Client: What is the target, and where is the binder meant to sit?

Consultant: It is a head-tail adaptor protein from the Terrabacteria group. The site combines a short helical stretch near the start of the chain with several strands and loops. Nothing here has been measured: the structures and all effects on binding are a model's predictions.

Client: The target sequence is: MGYFTNLLTQRAVLKTVNGSDSDGRPNIIALDEIDCRIEFKHSLTVNSQGQELTSSGRLYTESVVKVDDILEIKDKEFKVINVNPYYPLADSICAVNEVYFA

The starting minibinder is: SLLSKEEVIAISAKVKQALANRKAELIKEIANLFKISDPDDYPPDVGEMSRLVGIFKRLDAIAQAIIDEQEKLANQ

Predicted starting complex, target first:
Amino acid sequence: MGYFTNLLTQRAVLKTVNGSDSDGRPNIIALDEIDCRIEFKHSLTVNSQGQELTSSGRLYTESVVKVDDILEIKDKEFKVINVNPYYPLADSICAVNEVYFA
Amino acid sequence: SLLSKEEVIAISAKVKQALANRKAELIKEIANLFKISDPDDYPPDVGEMSRLVGIFKRLDAIAQAIIDEQEKLANQ
Repeated sequence: MGYFTNLLTQRAVLKTVNGSDSDGRPNIIALDEIDCRIEFKHSLTVNSQGQELTSSGRLYTESVVKVDDILEIKDKEFKVINVNPYYPLADSICAVNEVYFA
Repeated sequence: SLLSKEEVIAISAKVKQALANRKAELIKEIANLFKISDPDDYPPDVGEMSRLVGIFKRLDAIAQAIIDEQEKLANQ
């Protein structure tokens, strides 16, 4: 059990995206419910390339999430714009992913 | 040098264990304060999870600084 597992009591649908379909829309290859903690708050995030991006909120999950995946929260869809894994010092295992969406 | 490599390893292990213990204590205290709402209730964000993760990151940074200093002393 991870540090945060008992705090991840909310649910969202993760739509895993692999490229685009023939119409240019996201190609959804999987749908999964994920355990999470959601915080709707405008903020700036900085991705691994140093770009500043504006998010509508962030979400904490132990699930694997990638940029451009789609999150469905309360029947609204949001695009994942950045993912920041947290690796605690005492154990080099990812404890939680901090996911920014817009 | 003022420290051996064995001494640095032992100090680093103690620092990491103390850090893990403190994090576990904080999680227990925070879980009681959060009083988990049911899954259908998305209350307005008060930033509690991001504050907790921020505290963990700051504790990690302090612990790493202590470990780094011990390693410098071992390499002199």

Weaker or stronger: the binder with I27E, S50V and L52Y?

Consultant: Far weaker, by prediction, so the start remains the running best. Binder Ile27 and Leu52 originally lie against target Phe4, while Ser50 hydrogen-bonds to target Glu39 and Arg58. The variant has no reliable pose. Valine cannot make those side-chain bonds, but any of the edits could be responsible.

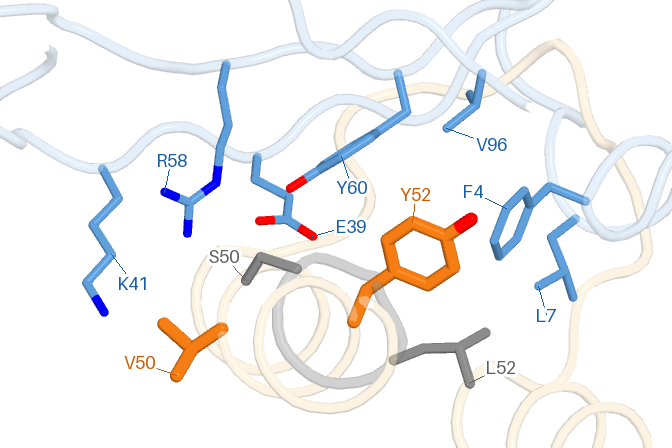
S50V and L52Y overlaid on the earlier pose near target Phe4, Glu39 and Arg58, with old side chains gray, new ones orange and target residues blue. Throughout, dashed lines are the polar contacts of just the one model drawn; some don't hold up in repeat predictions, and the text doesn't count them.

Client: Is the effect of K23Q and L33D on affinity positive, negative, or null?

Consultant: Positive in the prediction, making this the running best. In the binder's first helix, Lys23 rests on target Tyr3 and hydrogen-bonds to Tyr86; Gln23 only grazes them. Position 33 has no lasting contact either way. Binder Asp45 also leaves the like-charged target Glu39, which may relieve repulsion, though neither edit can be credited alone.

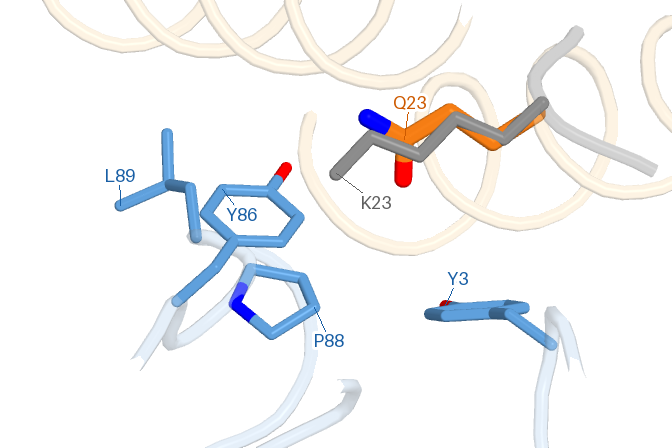
K23Q beside target Tyr3, Tyr86 and Pro88.

Client: Does the variant with V53L and F56Y enhance binding?

Consultant: No, it reduces predicted binding. In the binder's second helix, Val53 sits against target Phe4 and Tyr60, whereas Leu53 meets Tyr86 instead. Tyr56 keeps the phenylalanine's aromatic partners, but the pose moves. Perhaps the larger side chains fit this patch less well.

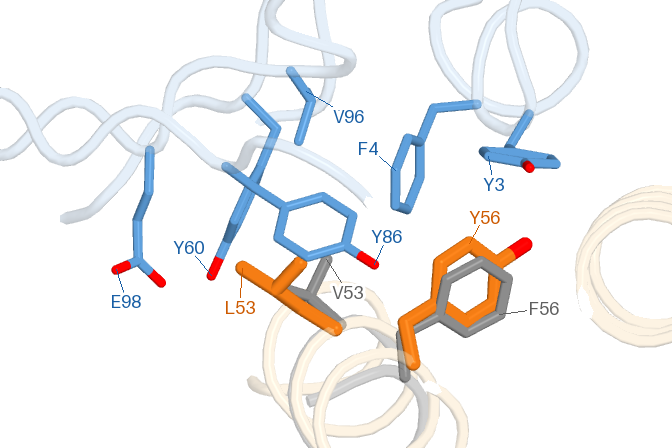
V53L and F56Y among target Tyr3, Phe4, Tyr60 and Tyr86.

Client: Are I36Y and S37Q deleterious to binding?

Consultant: No, they are predicted to be about neutral, and are not kept. Both lie in the binder's loop. Ile36 leans on target Arg37 and tyrosine gives that up, while position 37 has no consistent partner before or after. The lost contact seems dispensable.

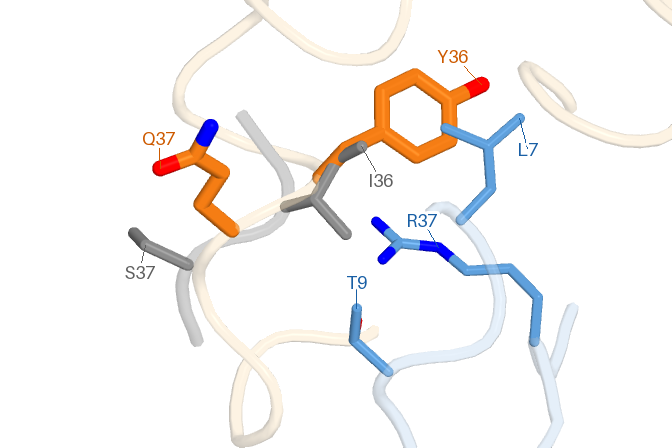
I36Y and S37Q near target Leu7, Thr9 and Arg37.

Client: Weaker or stronger with M49D and F56V?

Consultant: Much weaker, as modelled. Binder Met49 nestles among target Phe4, Leu7, Arg37 and Tyr60, and Phe56 meets Tyr3, Phe4 and Tyr86. No convincing pose survives. Aspartate brings charge to a largely nonpolar spot and valine covers less than a ring, so both are plausible causes.

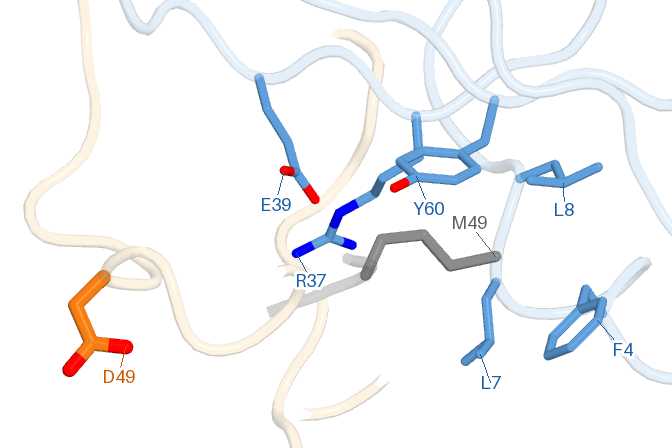
M49D overlaid on the earlier pose near target Phe4, Leu7, Arg37 and Tyr60.

Client: What is the effect of K16M, A20V and M49N on affinity?

Consultant: Strongly negative, the model predicts. Binder Lys16 contacts target Leu89 and Ala90 beforehand, and Ala20 brushes Tyr3 and Ala90; afterwards the placement is uncertain. Asparagine, like aspartate, is shorter and more polar than Met49, suggesting that position needs nonpolar reach, although neither replacement comes alone.

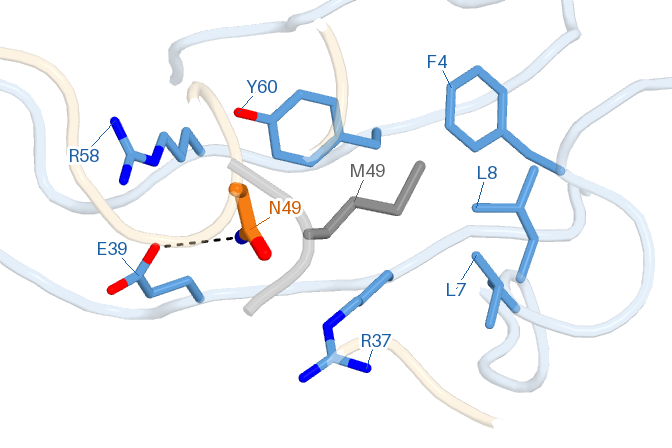
M49N near target Phe4, Leu7, Arg37 and Tyr60.

Client: Does the variant with L52Y and K57F enhance binding?

Consultant: No, computed binding drops sharply. Binder Tyr52 loses the leucine's hold on target Phe4. Phe57 lies along target Tyr86, Tyr87 and Pro88, but forfeits the lysine's salt bridge to Glu98. The added nonpolar contact apparently does not make up for those losses.

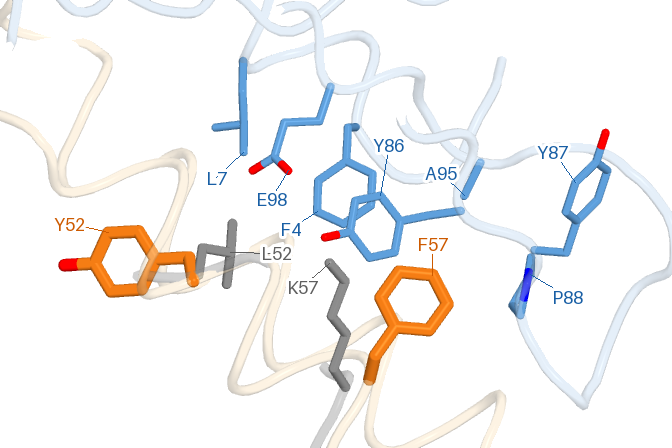
K57F and L52Y near target Phe4, Tyr86, Pro88 and Glu98.

Client: Are I27N, F34Q and I36Y deleterious?

Consultant: No, they are predicted to be advantageous, and join K23Q and L33D in the running best. Binder Ile27 sits on target Tyr3 and Phe4, whereas Asn27 just skims Leu7 and Arg37. Gln34 gives up the phenylalanine's contacts with target Leu7 and Arg37, and Tyr36 has no stable partner.

Client: How might losing contacts help?

Consultant: The first helix finds new ones: binder Lys16 and Gln17 now meet target Tyr3, and Ile9 reaches Ala90. Removing nonpolar bulk may permit that arrangement, but the edits share the credit.

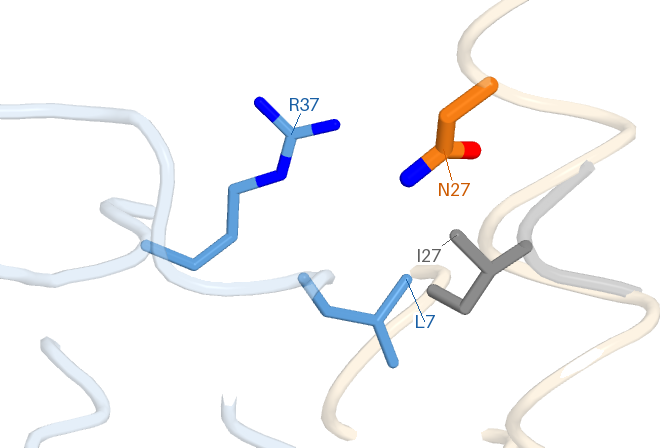
I27N near target Leu7 and Arg37, with the old binder overlaid on the new pose.

Client: Weaker or stronger with D45N and V53A?

Consultant: Predicted to be far weaker, with no dependable pose. Asp45, in the binder's loop, only brushes target Phe40, while Val53 presses on Phe4 and Tyr60. Alanine may leave a gap there. With the leucine variant, this hints that valine's size suits the spot.

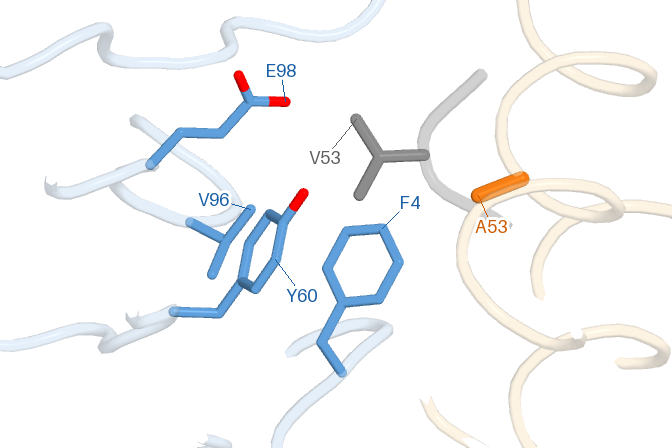
V53A overlaid on the earlier pose near target Phe4 and Tyr60.

Client: Is the effect of Q23K and Q34F positive, negative, or null?

Consultant: Strongly negative, by prediction. Both restore starting residues: binder Lys23 trades the glutamine's contact with target Leu7 for Tyr3 and a hydrogen bond to Tyr86, and Phe34 regains Leu7 and Arg37. But the pose moves, and binder Ile9, Lys16 and Gln17 lose their new partners. That supports the value of the first helix's newer arrangement.

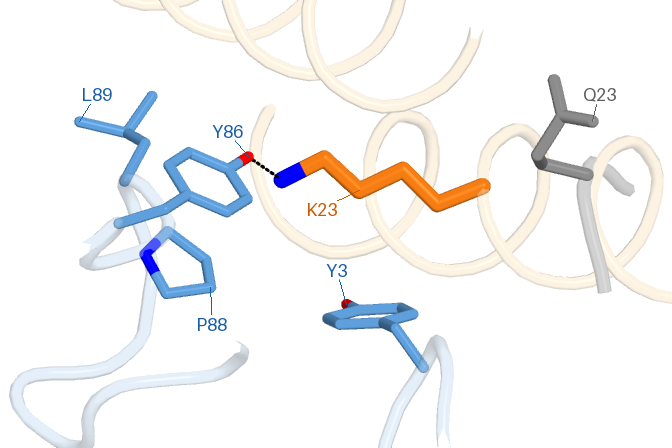
Q23K near target Tyr3 and Tyr86, with the old binder overlaid on the new pose.

Client: Does the variant with I9F and D60G enhance binding?

Consultant: No, it greatly reduces modelled binding. Binder Asp60 hydrogen-bonds to target Tyr86 and the backbone of Leu89, and lies against Pro88 and Leu89. Glycine loses those bonds and scarcely reaches that loop. Binder Phe9 also drops the isoleucine's contact with target Ala90, and the pose changes, so either edit may contribute.

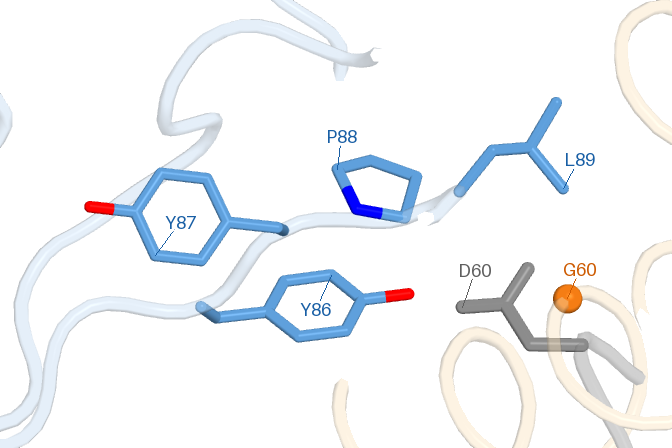
D60G beside target Tyr86, Pro88 and Leu89.

Client: Are K57F, D60P and I67K deleterious?

Consultant: Yes, severely so in the prediction, which finds no credible pose. Beforehand, binder Lys57 contacts target Tyr86 and Ile67 grazes Leu89. Proline cannot reproduce Asp60's hydrogen bonds and may also kink the binder's second helix.

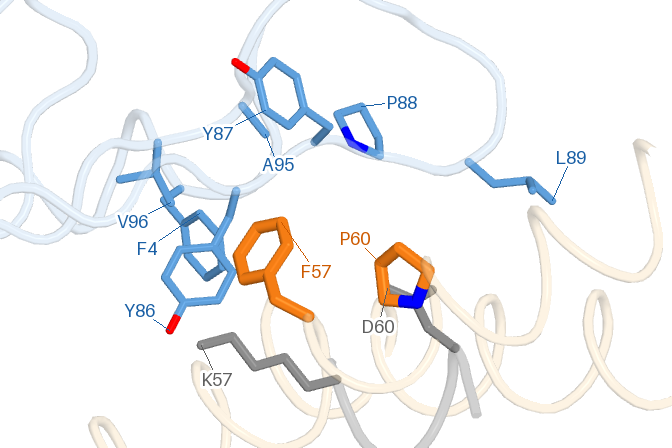
K57F and D60P near target Tyr86, Pro88 and Leu89.

Client: Weaker or stronger with D40A and L52S?

Consultant: Much weaker, the model suggests, and the placement becomes unreliable. Asp40, in the binder's loop, rests on target Thr9, and Leu52 on Phe4. Both replacements are smaller, and serine offers an aromatic ring little nonpolar surface, which could explain part of the loss.

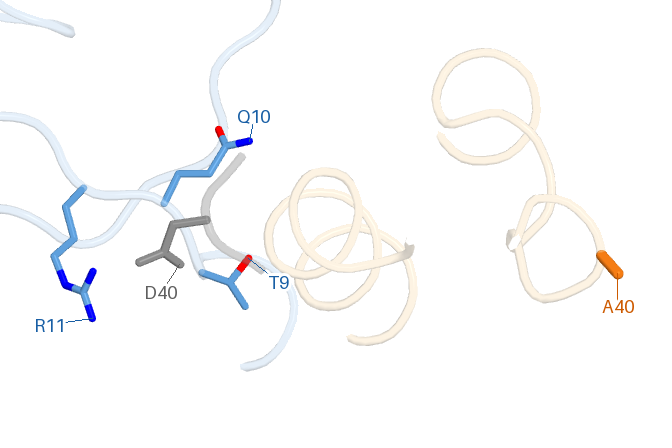
D40A overlaid on the earlier pose near target Thr9, Gln10 and Arg11.

Client: What effect do V53N, D60N and I67A have on affinity?

Consultant: A large negative one, as computed, with no trustworthy pose. Binder Asn53 would bring a polar group to target Phe4 and Tyr60. Asn60 keeps the aspartate's shape but swaps an accepting oxygen for a donor, possibly upsetting the bonds to target Tyr86 and Leu89. Binder Ile67 has little contact to lose.

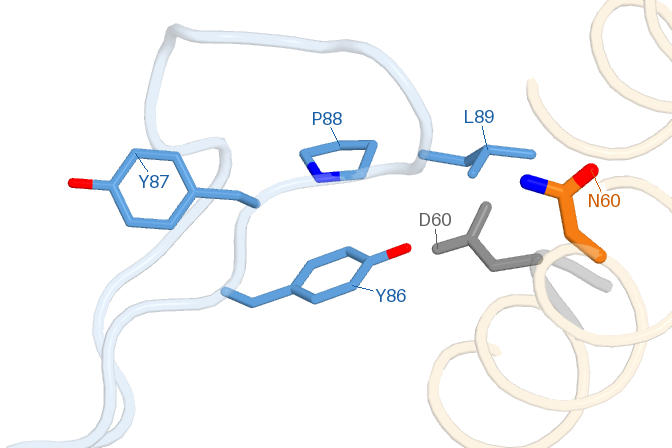
D60N overlaid on the earlier pose near target Tyr86 and Leu89.

Client: Does the variant with Q23G and F56L enhance binding?

Consultant: No, predicted binding falls. Binder Gly23 retains little of the glutamine's contact with target Leu7. Leu56 still meets target Tyr3, Phe4 and Tyr86, but binder Glu48 loses its salt bridge to target Arg37. Leucine may cover those rings less fully than phenylalanine, or glycine may loosen the first helix.

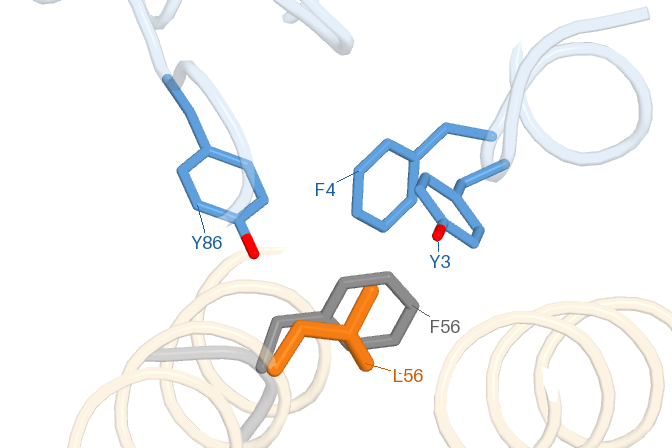
F56L among target Tyr3, Phe4 and Tyr86.

Client: Are D45Y, D60M and A63M deleterious?

Consultant: Yes, they are expected to be very damaging, and no clear pose emerges. Binder Asp45 and Ala63 start with only glancing contacts, to target Phe40 and Leu89 respectively. Larger residues could crowd those spots, and methionine cannot replace Asp60's hydrogen bonds.

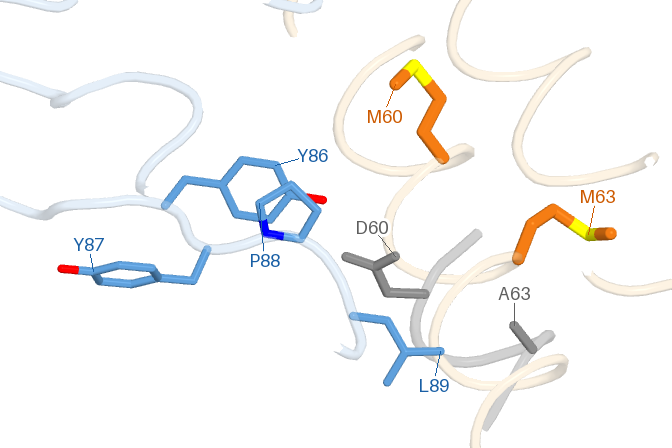
D60M and A63M overlaid on the earlier pose near target Tyr86, Pro88 and Leu89.

Client: Weaker or stronger with Y42M and D60Y?

Consultant: Far weaker by prediction, with the pose unresolved. Binder Tyr42 hardly reaches target Gln10, so suspicion falls more on Asp60. A bulky tyrosine probably cannot meet target Tyr86 and the Leu89 backbone as the compact carboxylate does.

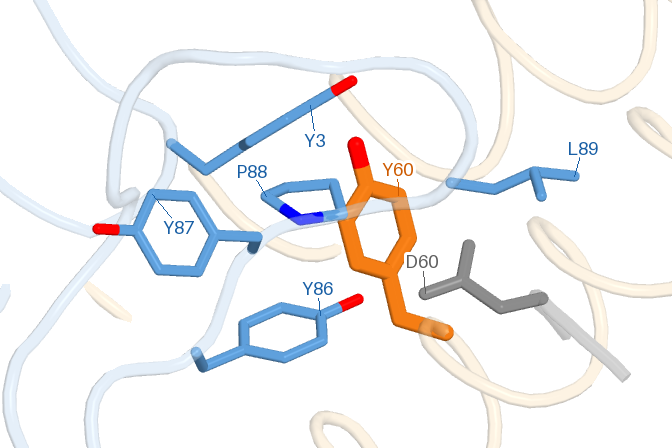
D60Y overlaid on the earlier pose near target Tyr86, Pro88 and Leu89.

Client: Is the effect of Q17L and Y42D positive, negative, or null?

Consultant: Essentially null in the model, so the running best stands. Binder Leu17 lies on target Tyr3 as the glutamine does, and position 42 exchanges a faint contact with target Gln10 for one with Lys74. Both positions appear tolerant, which further implicates D60Y in the previous variant.

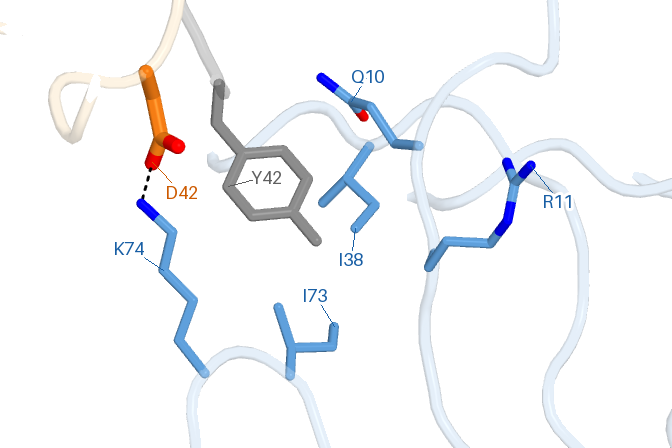
Y42D near target Gln10 and Lys74.

Client: Does the variant with K16E, D40P and I67P enhance binding?

Consultant: No, it sharply reduces predicted binding and leaves no settled pose. Beforehand, binder Lys16 lies on target Tyr3, Asp40 on Thr9, and Ile67 lightly on Leu89. Reversing a charge, stiffening the loop and putting proline in a helix could each do harm.

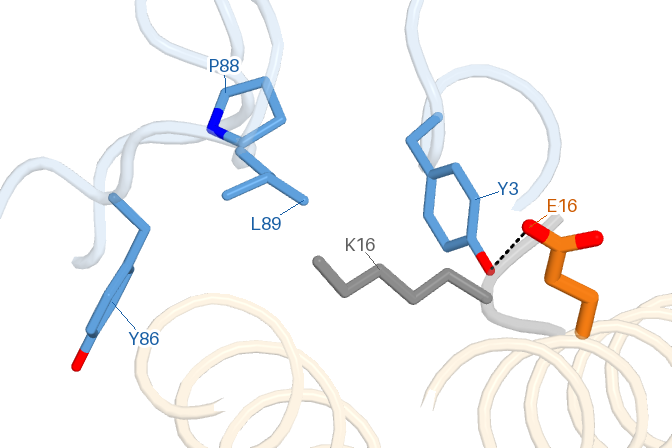
K16E near target Tyr3, Tyr86, Pro88 and Leu89.

Client: Which design is best overall?

Consultant: The one carrying K23Q, I27N, L33D, F34Q and I36Y. It is predicted to bind far better than the start, with a confidently modelled interface.

Its sequence is: SLLSKEEVIAISAKVKQALANRQAELNKEIANDQKYSDPDDYPPDVGEMSRLVGIFKRLDAIAQAIIDEQEKLANQ

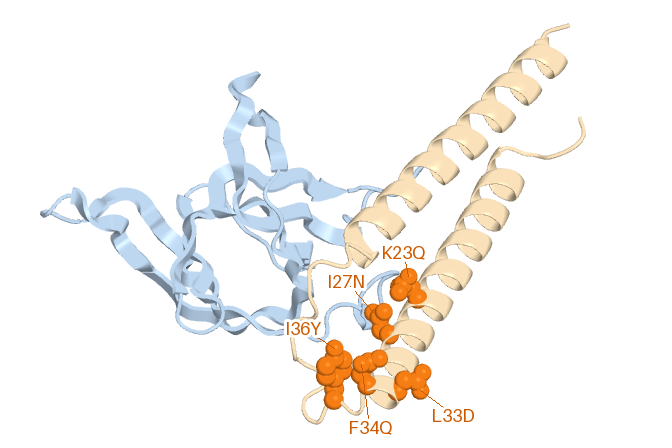
The final complex, with the target pale blue, the binder pale orange and side chains that differ from the start as orange spheres.

Client: So what does this target want from a binder?

Consultant: The predictions favor a second helix that fits nonpolar side chains to target Tyr3, Phe4, Leu7, Tyr60 and Tyr86: long, flexible Met49, aliphatic Leu52, compact Val53 and aromatic Phe56. Polar anchors flank them, with binder Ser50 bonding to target Glu39 and Arg58, and Asp60 to Tyr86 and the Leu89 backbone. Binder Glu48 pairs with target Arg37, and Lys57 lies along Tyr86.

In the first helix they favor neutral polar residues at 23, 27 and 34, with binder positions 16 and 17 against target Tyr3. Binder positions 17, 36, 37 and 42 seem to allow some variety.

They argue against shrinking, enlarging or polarizing the nonpolar patch, replacing Asp60, putting proline in the second helix, or restoring Lys23 and Phe34 together. Since every variant combines edits, each single-position preference remains an inference.